# Side-chain choices in a minibinder for a Reichenbachiella receiver domain protein

The target is a response regulator receiver domain-containing protein from Reichenbachiella.

Target sequence: MKYSCVCIDDDKMFNEILEQYIKRVDFLEFGGAFSNPIEGVMAIDKLKPDILFLDVDMPEISGFTTIDALEHRPIIIMVSSHYEHERELIKAGAAKFVMKPIASPDHLSQIVKEVLAEQEV

Starting minibinder sequence: NFSEKEQEKVIKEGIKLVKKEGREGVRKGFKKALNYVEKSKMAGKEAHDFLLKFLEEAKKEVKKQ

Predicted structure:
């Protein structure tokens, strides 16, 4: 069984790198990437991913506001270049907070395995 | 014009939900804004800017709470 993943991040390079990493992790499946958070939110109701990688610091709206707009609620992994938001993001409904960069497919695999283990307990 | 006034009305009604229900009101208000976009056949940049305006105002309202 593979977990489908969607990425929402205004940094297109991050989205491309994360797509390539997802494709190299055998229990993950790439579902799409969106650099526009409004398009991303609208797509989640149709794509119904298992996992959302969501950037905290987007110029038009933040990851906080993006979470609140979702009707379908995937497992949300927040990603950020800034450490300061972790407690607020967990209270907002994120399963995990991760500092950028995600260094490798193995690093991505570890992040997701930790999150999935936490969802079972 | 009439479209702008109606858009402001939809946003105000959505923000009333945010005032009443907090973060859950954001989801409900955003859904109302999306329904309006569909019914009015709003598209492209206009639809984007309308939805963004709601979310920016919703964020401000949640922050006050």
């Amino acid at each position: 069984m593979k977990y489908s993943c969607v990425c929402i991040d205004d940094d297109k390079m991050f989205n491309e790198i994360l797509e390539q990493y997802i494709k190299r992790v055998d229990f993950l499946e790439f579902g799409g990437a969106f650099s526009n958070p409004i398009e991303g939110v609208m797509a989640i109701d149709k794509l119904k991913p298992d996992i959302l990688f969501l950037d905290v610091d987007m110029p038009e709206i933040s990851g906080f506001t993006t979470i609140d707009a979702l009707e379908h609620r995937p497992i949300i992994i927040m990603v950020s270049s800034h450490y300061e938001h972790e407690r607020e993001l967990i209270k907002a409904g994120a399963a995990k907070f991760v500092m950028k960069p995600i260094a490798s497919p193995d690093h991505l695999s570890q992040i997701v395995k930790e999150v999935l283990a936490e969802q079972e307990v | 014009n009439f479209s702008e006034k109606e858009q402001e009305k939809v946003i105000k009604e959505g923000i009333k939900l945010v005032k009443k229900e907090g973060r859950e009101g954001v989801r409900k208000g955003f859904k109302k804004a999306l329904n309006y976009v569909e019914k009015s056949k709003m598209a492209g940049k206009e639809a984007h800017d309308f939805l963004l305006k709601f979310l920016e105002e919703a964020k401000k309202e949640v922050k006050k709470q």

All structures and binding outcomes described here are computed predictions, and none comes from an experiment.

## Helix 2 and the target surface around Asp68

What happens when p.Arg27Phe replaces a charged side chain on the binder's helix 2 with an aromatic ring?

The variant ranks lower than its parent, the best design so far, which here is the starting sequence. Binder Arg27 lies against target Leu70 and Glu71, and its backbone forms a hydrogen bond with the backbone of target Asp68. The variant cannot be placed reliably on the target, so its contacts are unknown. A flexible, positive side chain plausibly suits this acidic neighborhood better than a rigid ring, and Arg27 stays.

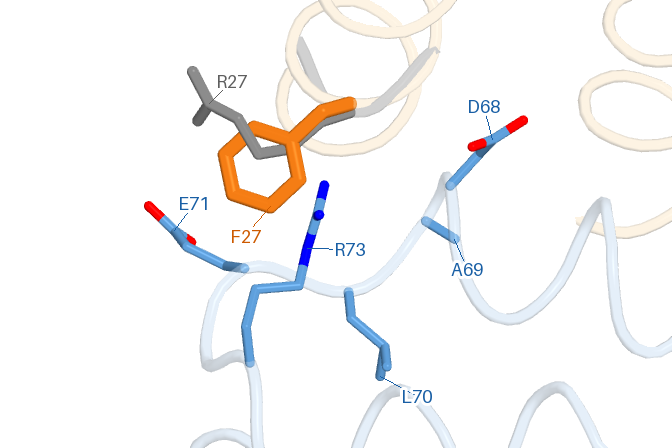
The p.Arg27Phe variant laid onto the parent's pose, with the old side chain in gray, the new one in orange and target Asp68, Ala69, Leu70, Glu71 and Arg73 in blue. The close-ups each come from a single predicted structure, whose polar contacts are dashed; the text follows the consensus of the predictions, so the two can differ.

How does the design respond to p.Val26Ile, which adds one carbon at the neighboring position?

The ranking is essentially unchanged. Valine and isoleucine both rest against target Asp68, and the extra carbon finds no new partner. The site appears to accept a little more bulk without profiting from it, so the parent keeps Val26.

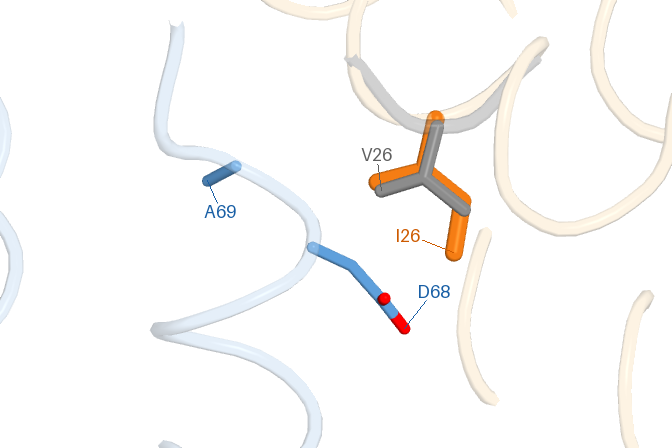
A close-up of p.Val26Ile beside target Asp68 and Ala69.

What follows from p.Phe30Val, which trades a ring on helix 2 for a small branched side chain?

This mutation is predicted to impair binding. Binder Phe30 makes hydrophobic contact with target Val41 and Ala69, whereas the variant yields no dependable model of the complex. Valine is also hydrophobic but is probably too short to span those two residues, and the mutation is dropped.

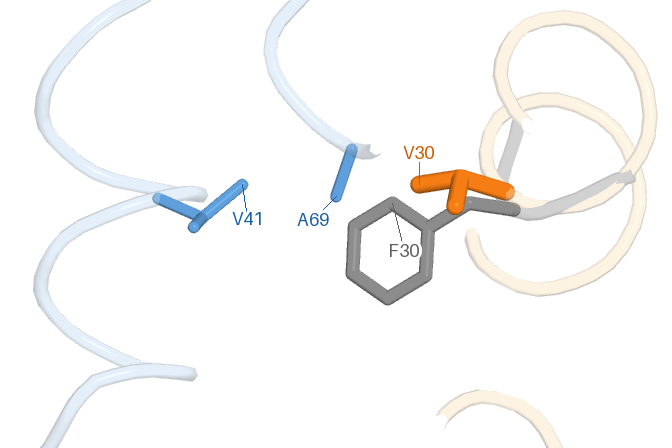
The p.Phe30Val variant overlaid on the parent's pose, with target Val41 and Ala69.

## Helix 3 and the target loop from Glu60 to Ser62

On the binder's helix 3, p.Lys59Gln exchanges a positive charge for a neutral amide. How does it compare?

It ranks far higher and becomes the parent. Binder Lys59 only grazes target Ser62 and Thr65. Gln59 forms hydrogen bonds with both of those side chains and with the backbone of target Glu60 and Ser62, and it also sits against Thr65. An amide can both donate and accept hydrogen bonds, while the lysine ammonium group only donates, which may explain the better match to this polar site.

Other contacts shift too. Binder Arg27 gains a salt bridge to target Glu71, binder Lys31 stops packing against that glutamate, and binder His48 loses its hydrogen bond to target Glu60. Binder Glu56 now touches target Ile61 and lies near the like charge of Glu60.

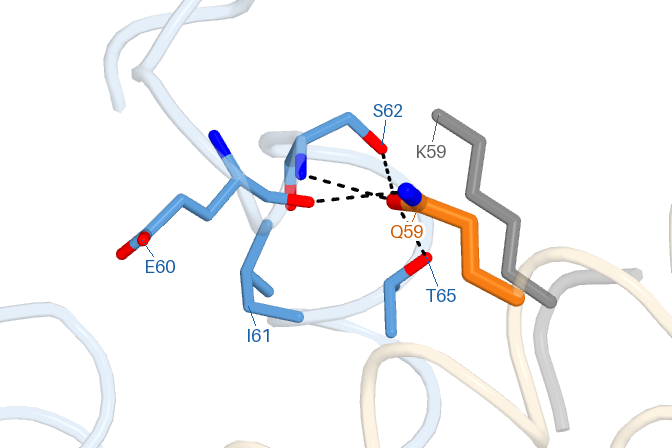
The site of p.Lys59Gln, with target Glu60, Ile61, Ser62 and Thr65.

With Gln59 in place, what is the effect of p.Glu56Gln, one turn earlier on helix 3?

The calculation favors it, and the new parent carries both glutamines. Binder Gln56 gives up the contact with target Ile61 but forms a hydrogen bond to the backbone of target Glu60, where Glu56 brought two negative charges close together. Replacing that repulsion with a hydrogen bond is the likely benefit.

The gain comes despite three other losses: the salt bridge from binder Lys31 to target Glu71, the contact of binder Leu52 with target Ile61, and the bond from binder Gln59 to the Glu60 backbone.

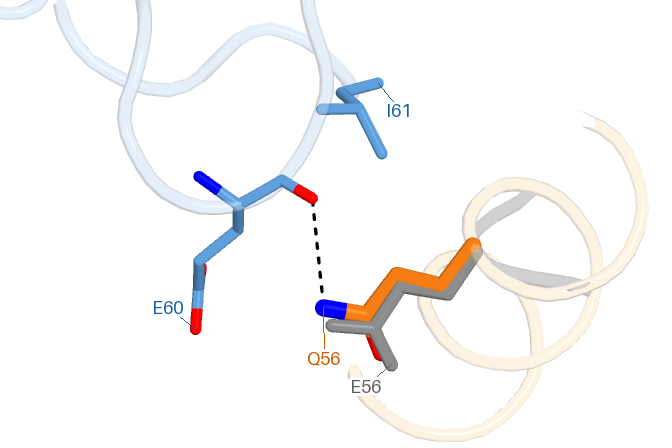
A view of p.Glu56Gln next to target Glu60 and Ile61.

## The rim and the hydrophobic center

Where does p.Lys31Thr, a change to a short neutral side chain on helix 2, place the design?

The variant ranks lower, so Lys31 is retained. Both the lysine in this parent and the threonine make only glancing contact with target Glu71, and the contacts do not account for the difference. Longer-range charge attraction, or threonine's weaker tendency to form a helix, could play a part.

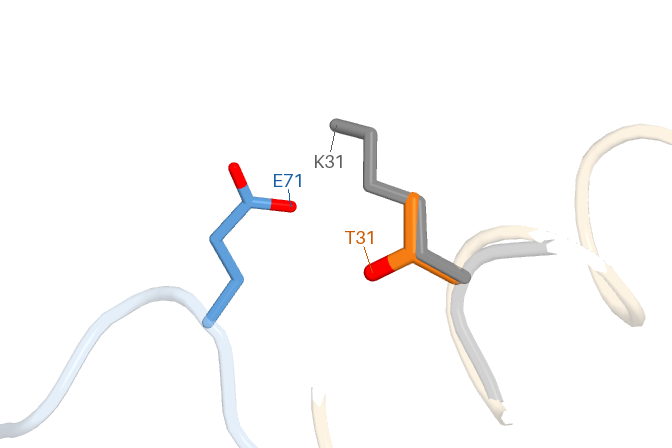
The p.Lys31Thr mutation shown with target Glu71.

What does p.Leu55Phe do by putting a larger hydrophobic side chain on helix 3?

It is predicted to impair binding severely. Binder Leu55 nestles against target Ile61, Thr65 and Ala69, and phenylalanine keeps those partners while adding target Ile38. Binder Val26 also reaches target Ala69 and binder Leu52 regains Ile61, but binder Arg23 loses a hydrogen bond to the backbone of target Lys91.

More contact need not mean a better fit. The ring may be too bulky for this space, nudging the binder away from its preferred position. Leu55 remains.

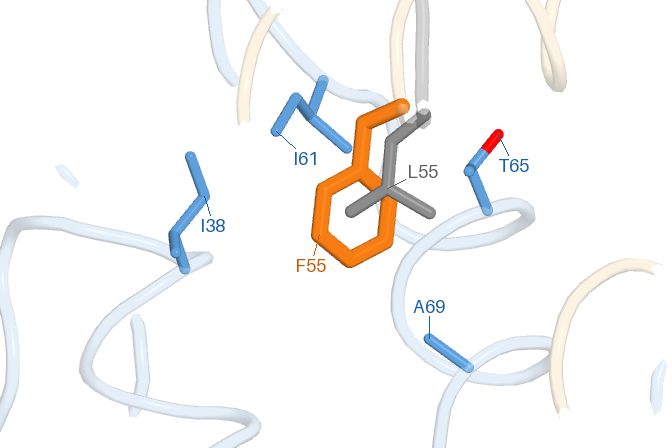
A close-up of p.Leu55Phe among target Ile38, Ile61, Thr65 and Ala69.

## The polar sites at target Asp68 and Ser62

How does p.Arg23Ile fare, with a branched hydrocarbon in place of an arginine on helix 2?

It ranks far lower than the parent and is set aside. Binder Arg23 lies against target Asp68 and Ala92, forms a salt bridge with Asp68, and donates hydrogen bonds to the backbone of target Lys91 and Ala92. Isoleucine keeps only the packing against Asp68. The mutation removes a positive charge from beside target Arg73, and binder Lys31 recovers its salt bridge to target Glu71, but these changes apparently cannot replace the arginine's polar bonds.

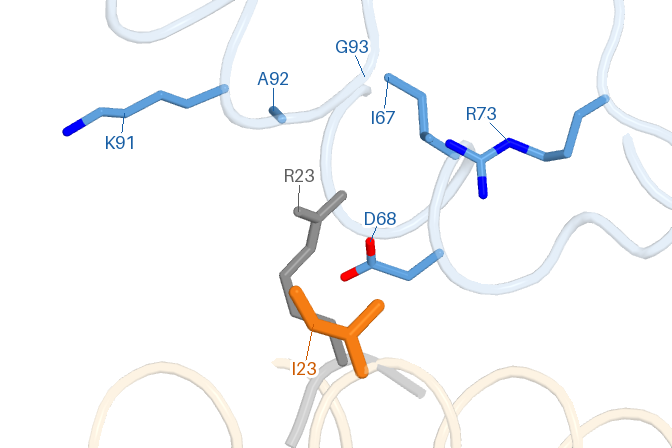
The site of p.Arg23Ile, with target residues including Asp68, Arg73, Lys91 and Ala92.

On helix 3, p.Gln59Thr substitutes a hydroxyl for the amide. What is the result?

The calculation strongly disfavors it. Threonine still forms a hydrogen bond with target Thr65, but it loses the glutamine's packing there and its bonds to the side chain and backbone of target Ser62. The salt bridge between binder Lys31 and target Glu71 returns without rescuing the variant. Threonine seems too short to reach both partners, and Gln59 stays.

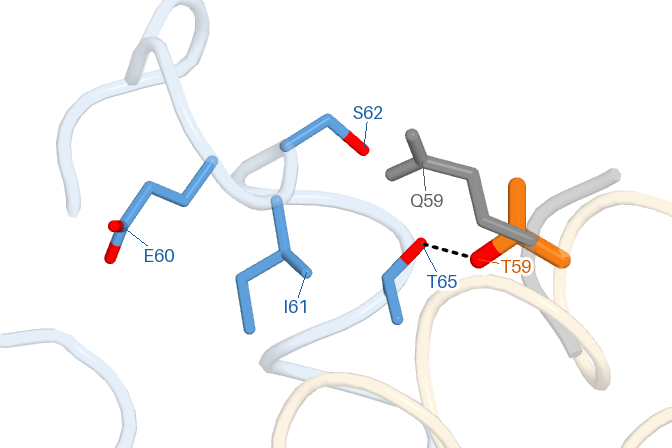
A view of p.Gln59Thr with target Glu60, Ile61, Ser62 and Thr65.

What if binder position 23 holds a long, flexible, uncharged side chain, as in p.Arg23Met?

Predicted binding is greatly impaired, and the parent stands. Like isoleucine, methionine touches target Asp68 but makes neither the salt bridge nor the hydrogen bonds to the backbone of target Lys91 and Ala92. This suggests that length and flexibility are insufficient without arginine's charged, hydrogen-bonding tip.

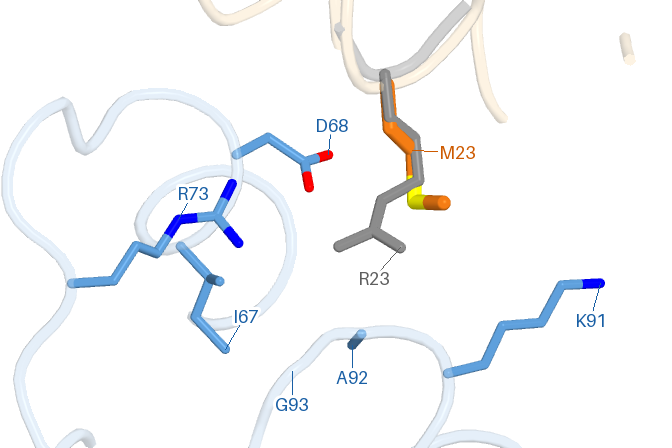
The p.Arg23Met mutation near target Asp68, Arg73, Lys91 and Ala92.

Leucine is close to glutamine in size but is nonpolar. How does p.Gln59Leu rank?

It ranks far lower and is not kept. Binder Leu59 merely brushes target Thr65, and its side chain cannot form any of the glutamine's hydrogen bonds to target Ser62 and Thr65. Binder Lys31 regains both packing and a salt bridge with target Glu71, yet the lost polar network appears to matter much more.

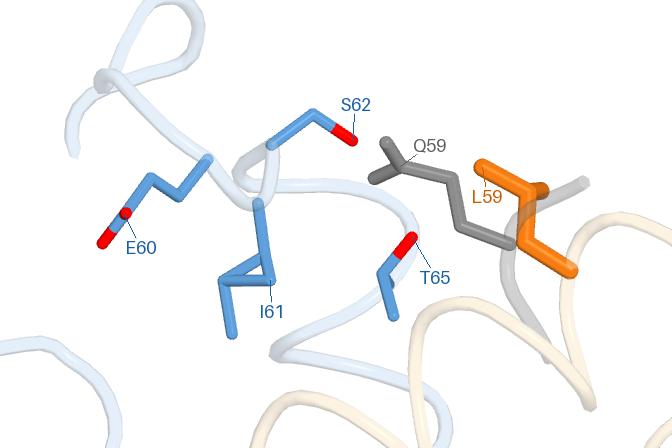
A close-up of p.Gln59Leu beside target Glu60, Ile61, Ser62 and Thr65.

What comes of adding a long, positive side chain to helix 2 through p.Val26Arg?

This variant is heavily disfavored by the calculation. Binder Val26 rests against target Asp68, so an arginine might seem well placed for a salt bridge, but no trustworthy pose emerges to show what it does. Since isoleucine is tolerated here, one reasonable inference is that the position suits a compact hydrophobic residue. The parent keeps valine.

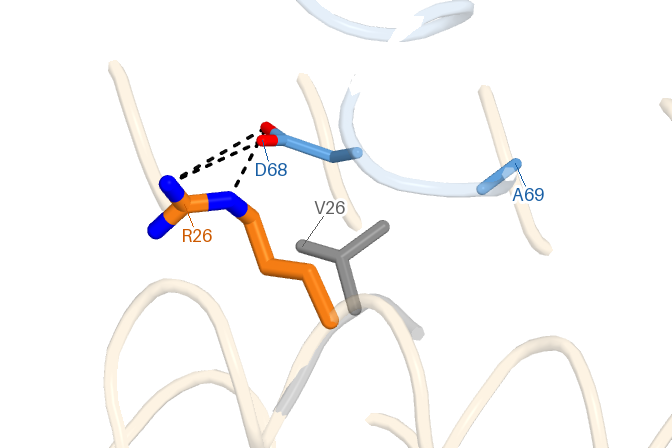
The site of p.Val26Arg, with target Asp68 and Ala69.

In p.Gln59Asn, the amide on helix 3 is preserved on a side chain one carbon shorter. What does the calculation make of it?

The variant ranks lower, leaving the parent unchanged. Asparagine holds the hydrogen bond to target Thr65 but loses the packing there and the bonds to target Ser62, which points to reach as a requirement. The penalty is smaller than for threonine, a difference that their matching contacts leave unexplained.

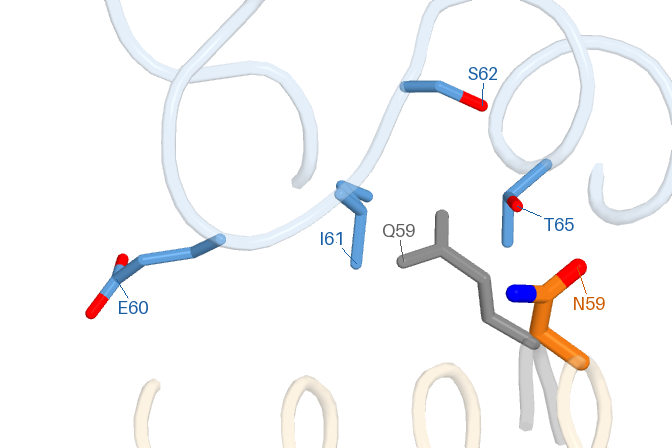
A view of p.Gln59Asn with target Glu60, Ile61, Ser62 and Thr65.

## The hydrophobic patch at target Val41 and Ala69

How does the design do with p.Phe30Leu, which puts a medium-sized aliphatic side chain on helix 2?

The mutation is predicted to impair binding and is discarded. Leucine still meets target Ala69 but no longer reaches target Val41, and binder Arg27 loses its salt bridge to target Glu71. Together with the valine result, this suggests that position 30 needs enough length to cover both sides of the patch.

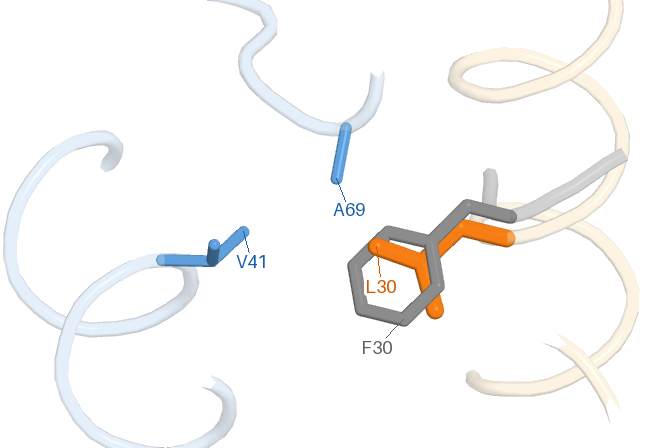
The p.Phe30Leu mutation shown with target Val41 and Ala69.

And p.Phe30Tyr, which keeps the ring and adds a hydroxyl?

It also ranks lower, so Phe30 stays. Tyrosine preserves the contacts with target Val41 and Ala69, but binder Leu34 comes away from target Met42. The hydroxyl may be awkward to accommodate in hydrophobic surroundings and may disturb the adjacent packing. Spanning the patch is apparently only part of the requirement.

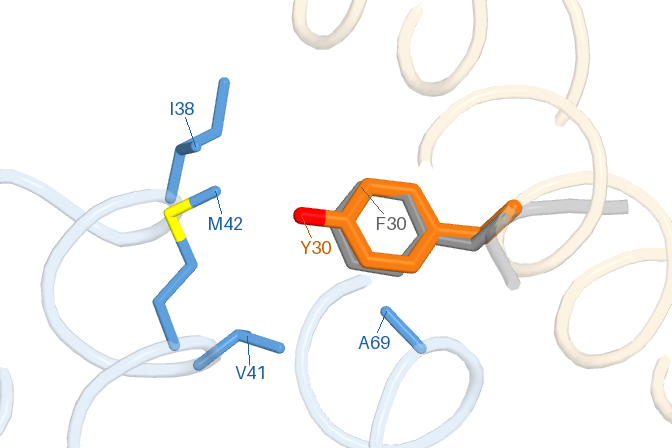
A close-up of p.Phe30Tyr among target Ile38, Val41, Met42 and Ala69.

## The target backbone at Ala92 and Ser62

Tyrosine is large and can donate a hydrogen bond. What happens when p.Arg23Tyr places it on helix 2?

The calculation disfavors the variant by a wide margin. Binder Tyr23 leans on target Asp68 with no salt bridge and no bonds to the backbone of target Lys91 or Ala92, although binder Lys31 again pairs with target Glu71. Branched, flexible and aromatic replacements all lose the same interactions, which supports a specific role for the guanidinium group. Arg23 is retained.

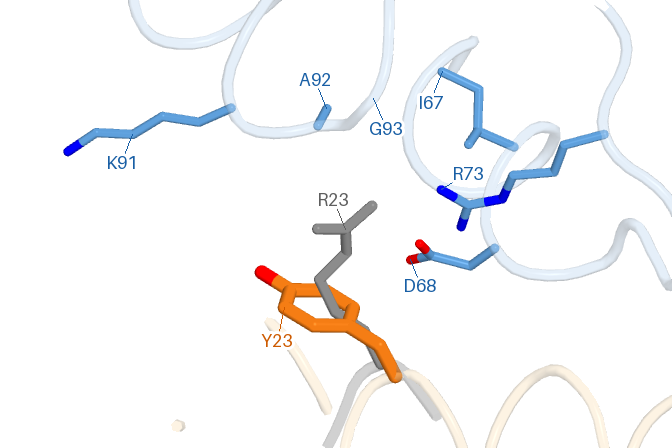
The site of p.Arg23Tyr, with target residues including Asp68, Arg73, Lys91 and Ala92.

What is the effect of p.Gln59Glu, which keeps the side chain's shape on helix 3 but makes it negative?

The variant ranks about level with the parent, which is kept. Glutamate reproduces the hydrogen bonds to the backbone of target Ser62 and to the side chains of target Ser62 and Thr65, along with the packing against Thr65. Because a carboxylate accepts hydrogen bonds but does not donate them, the site seems chiefly to need an acceptor at this distance from the helix.

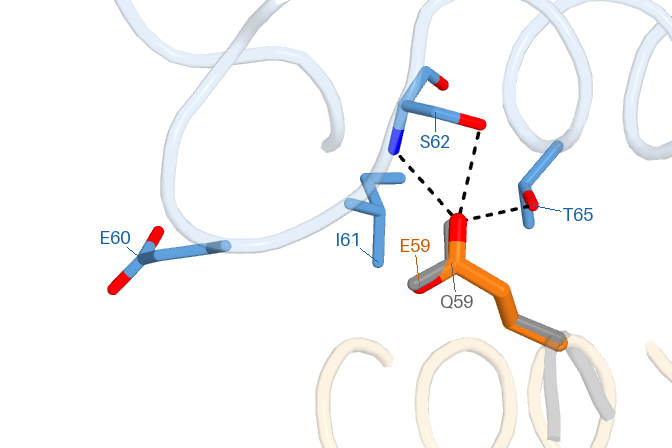
A view of p.Gln59Glu with target Glu60, Ile61, Ser62 and Thr65.

## The interface as a whole

The best design of the series carries p.Lys59Gln and p.Glu56Gln. It ranks far higher than the starting design, and its interface is predicted with confidence.

Final minibinder sequence: NFSEKEQEKVIKEGIKLVKKEGREGVRKGFKKALNYVEKSKMAGKEAHDFLLKFLQEAQKEVKKQ

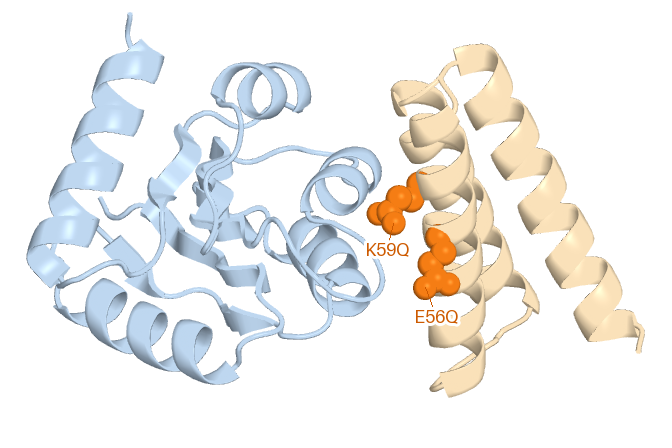
The whole final complex, with the target in pale blue, the binder in pale orange and the side chains changed by p.Glu56Gln and p.Lys59Gln as orange spheres.

The predictions favor a binder with a polar anchor on each of its two contacting helices. On helix 2, arginine at position 23 pairs with target Asp68 and bonds to the backbone of target Lys91 and Ala92, and isoleucine, methionine and tyrosine all fall far short of it. On helix 3, position 59 does best with glutamine or glutamate, which reach both target Ser62 and Thr65. Lysine, leucine and the shorter threonine and asparagine are disfavored there. Charge has to be judged site by site, since glutamate is tolerated at binder position 59 while neutral glutamine is preferred at position 56, beside target Glu60.

In the hydrophobic center, the calculation prefers closely matched shapes: phenylalanine at binder position 30, across target Val41 and Ala69, and leucine at position 55, against target Ile61, Thr65 and Ala69. Binder position 26 takes valine or isoleucine. Near target Glu71, binder Arg27 and Lys31 each outrank the one neutral replacement tried. Binder Leu34, His48, Leu51 and Leu52 also contact the target, but their preferences are untested.

By these predictions, the changes to avoid are stripping either anchor of its polar bonds, shrinking binder Phe30 or adding a hydroxyl to it, and introducing an arginine at position 26 or a phenylalanine at position 55, even when the larger side chain promises more contact.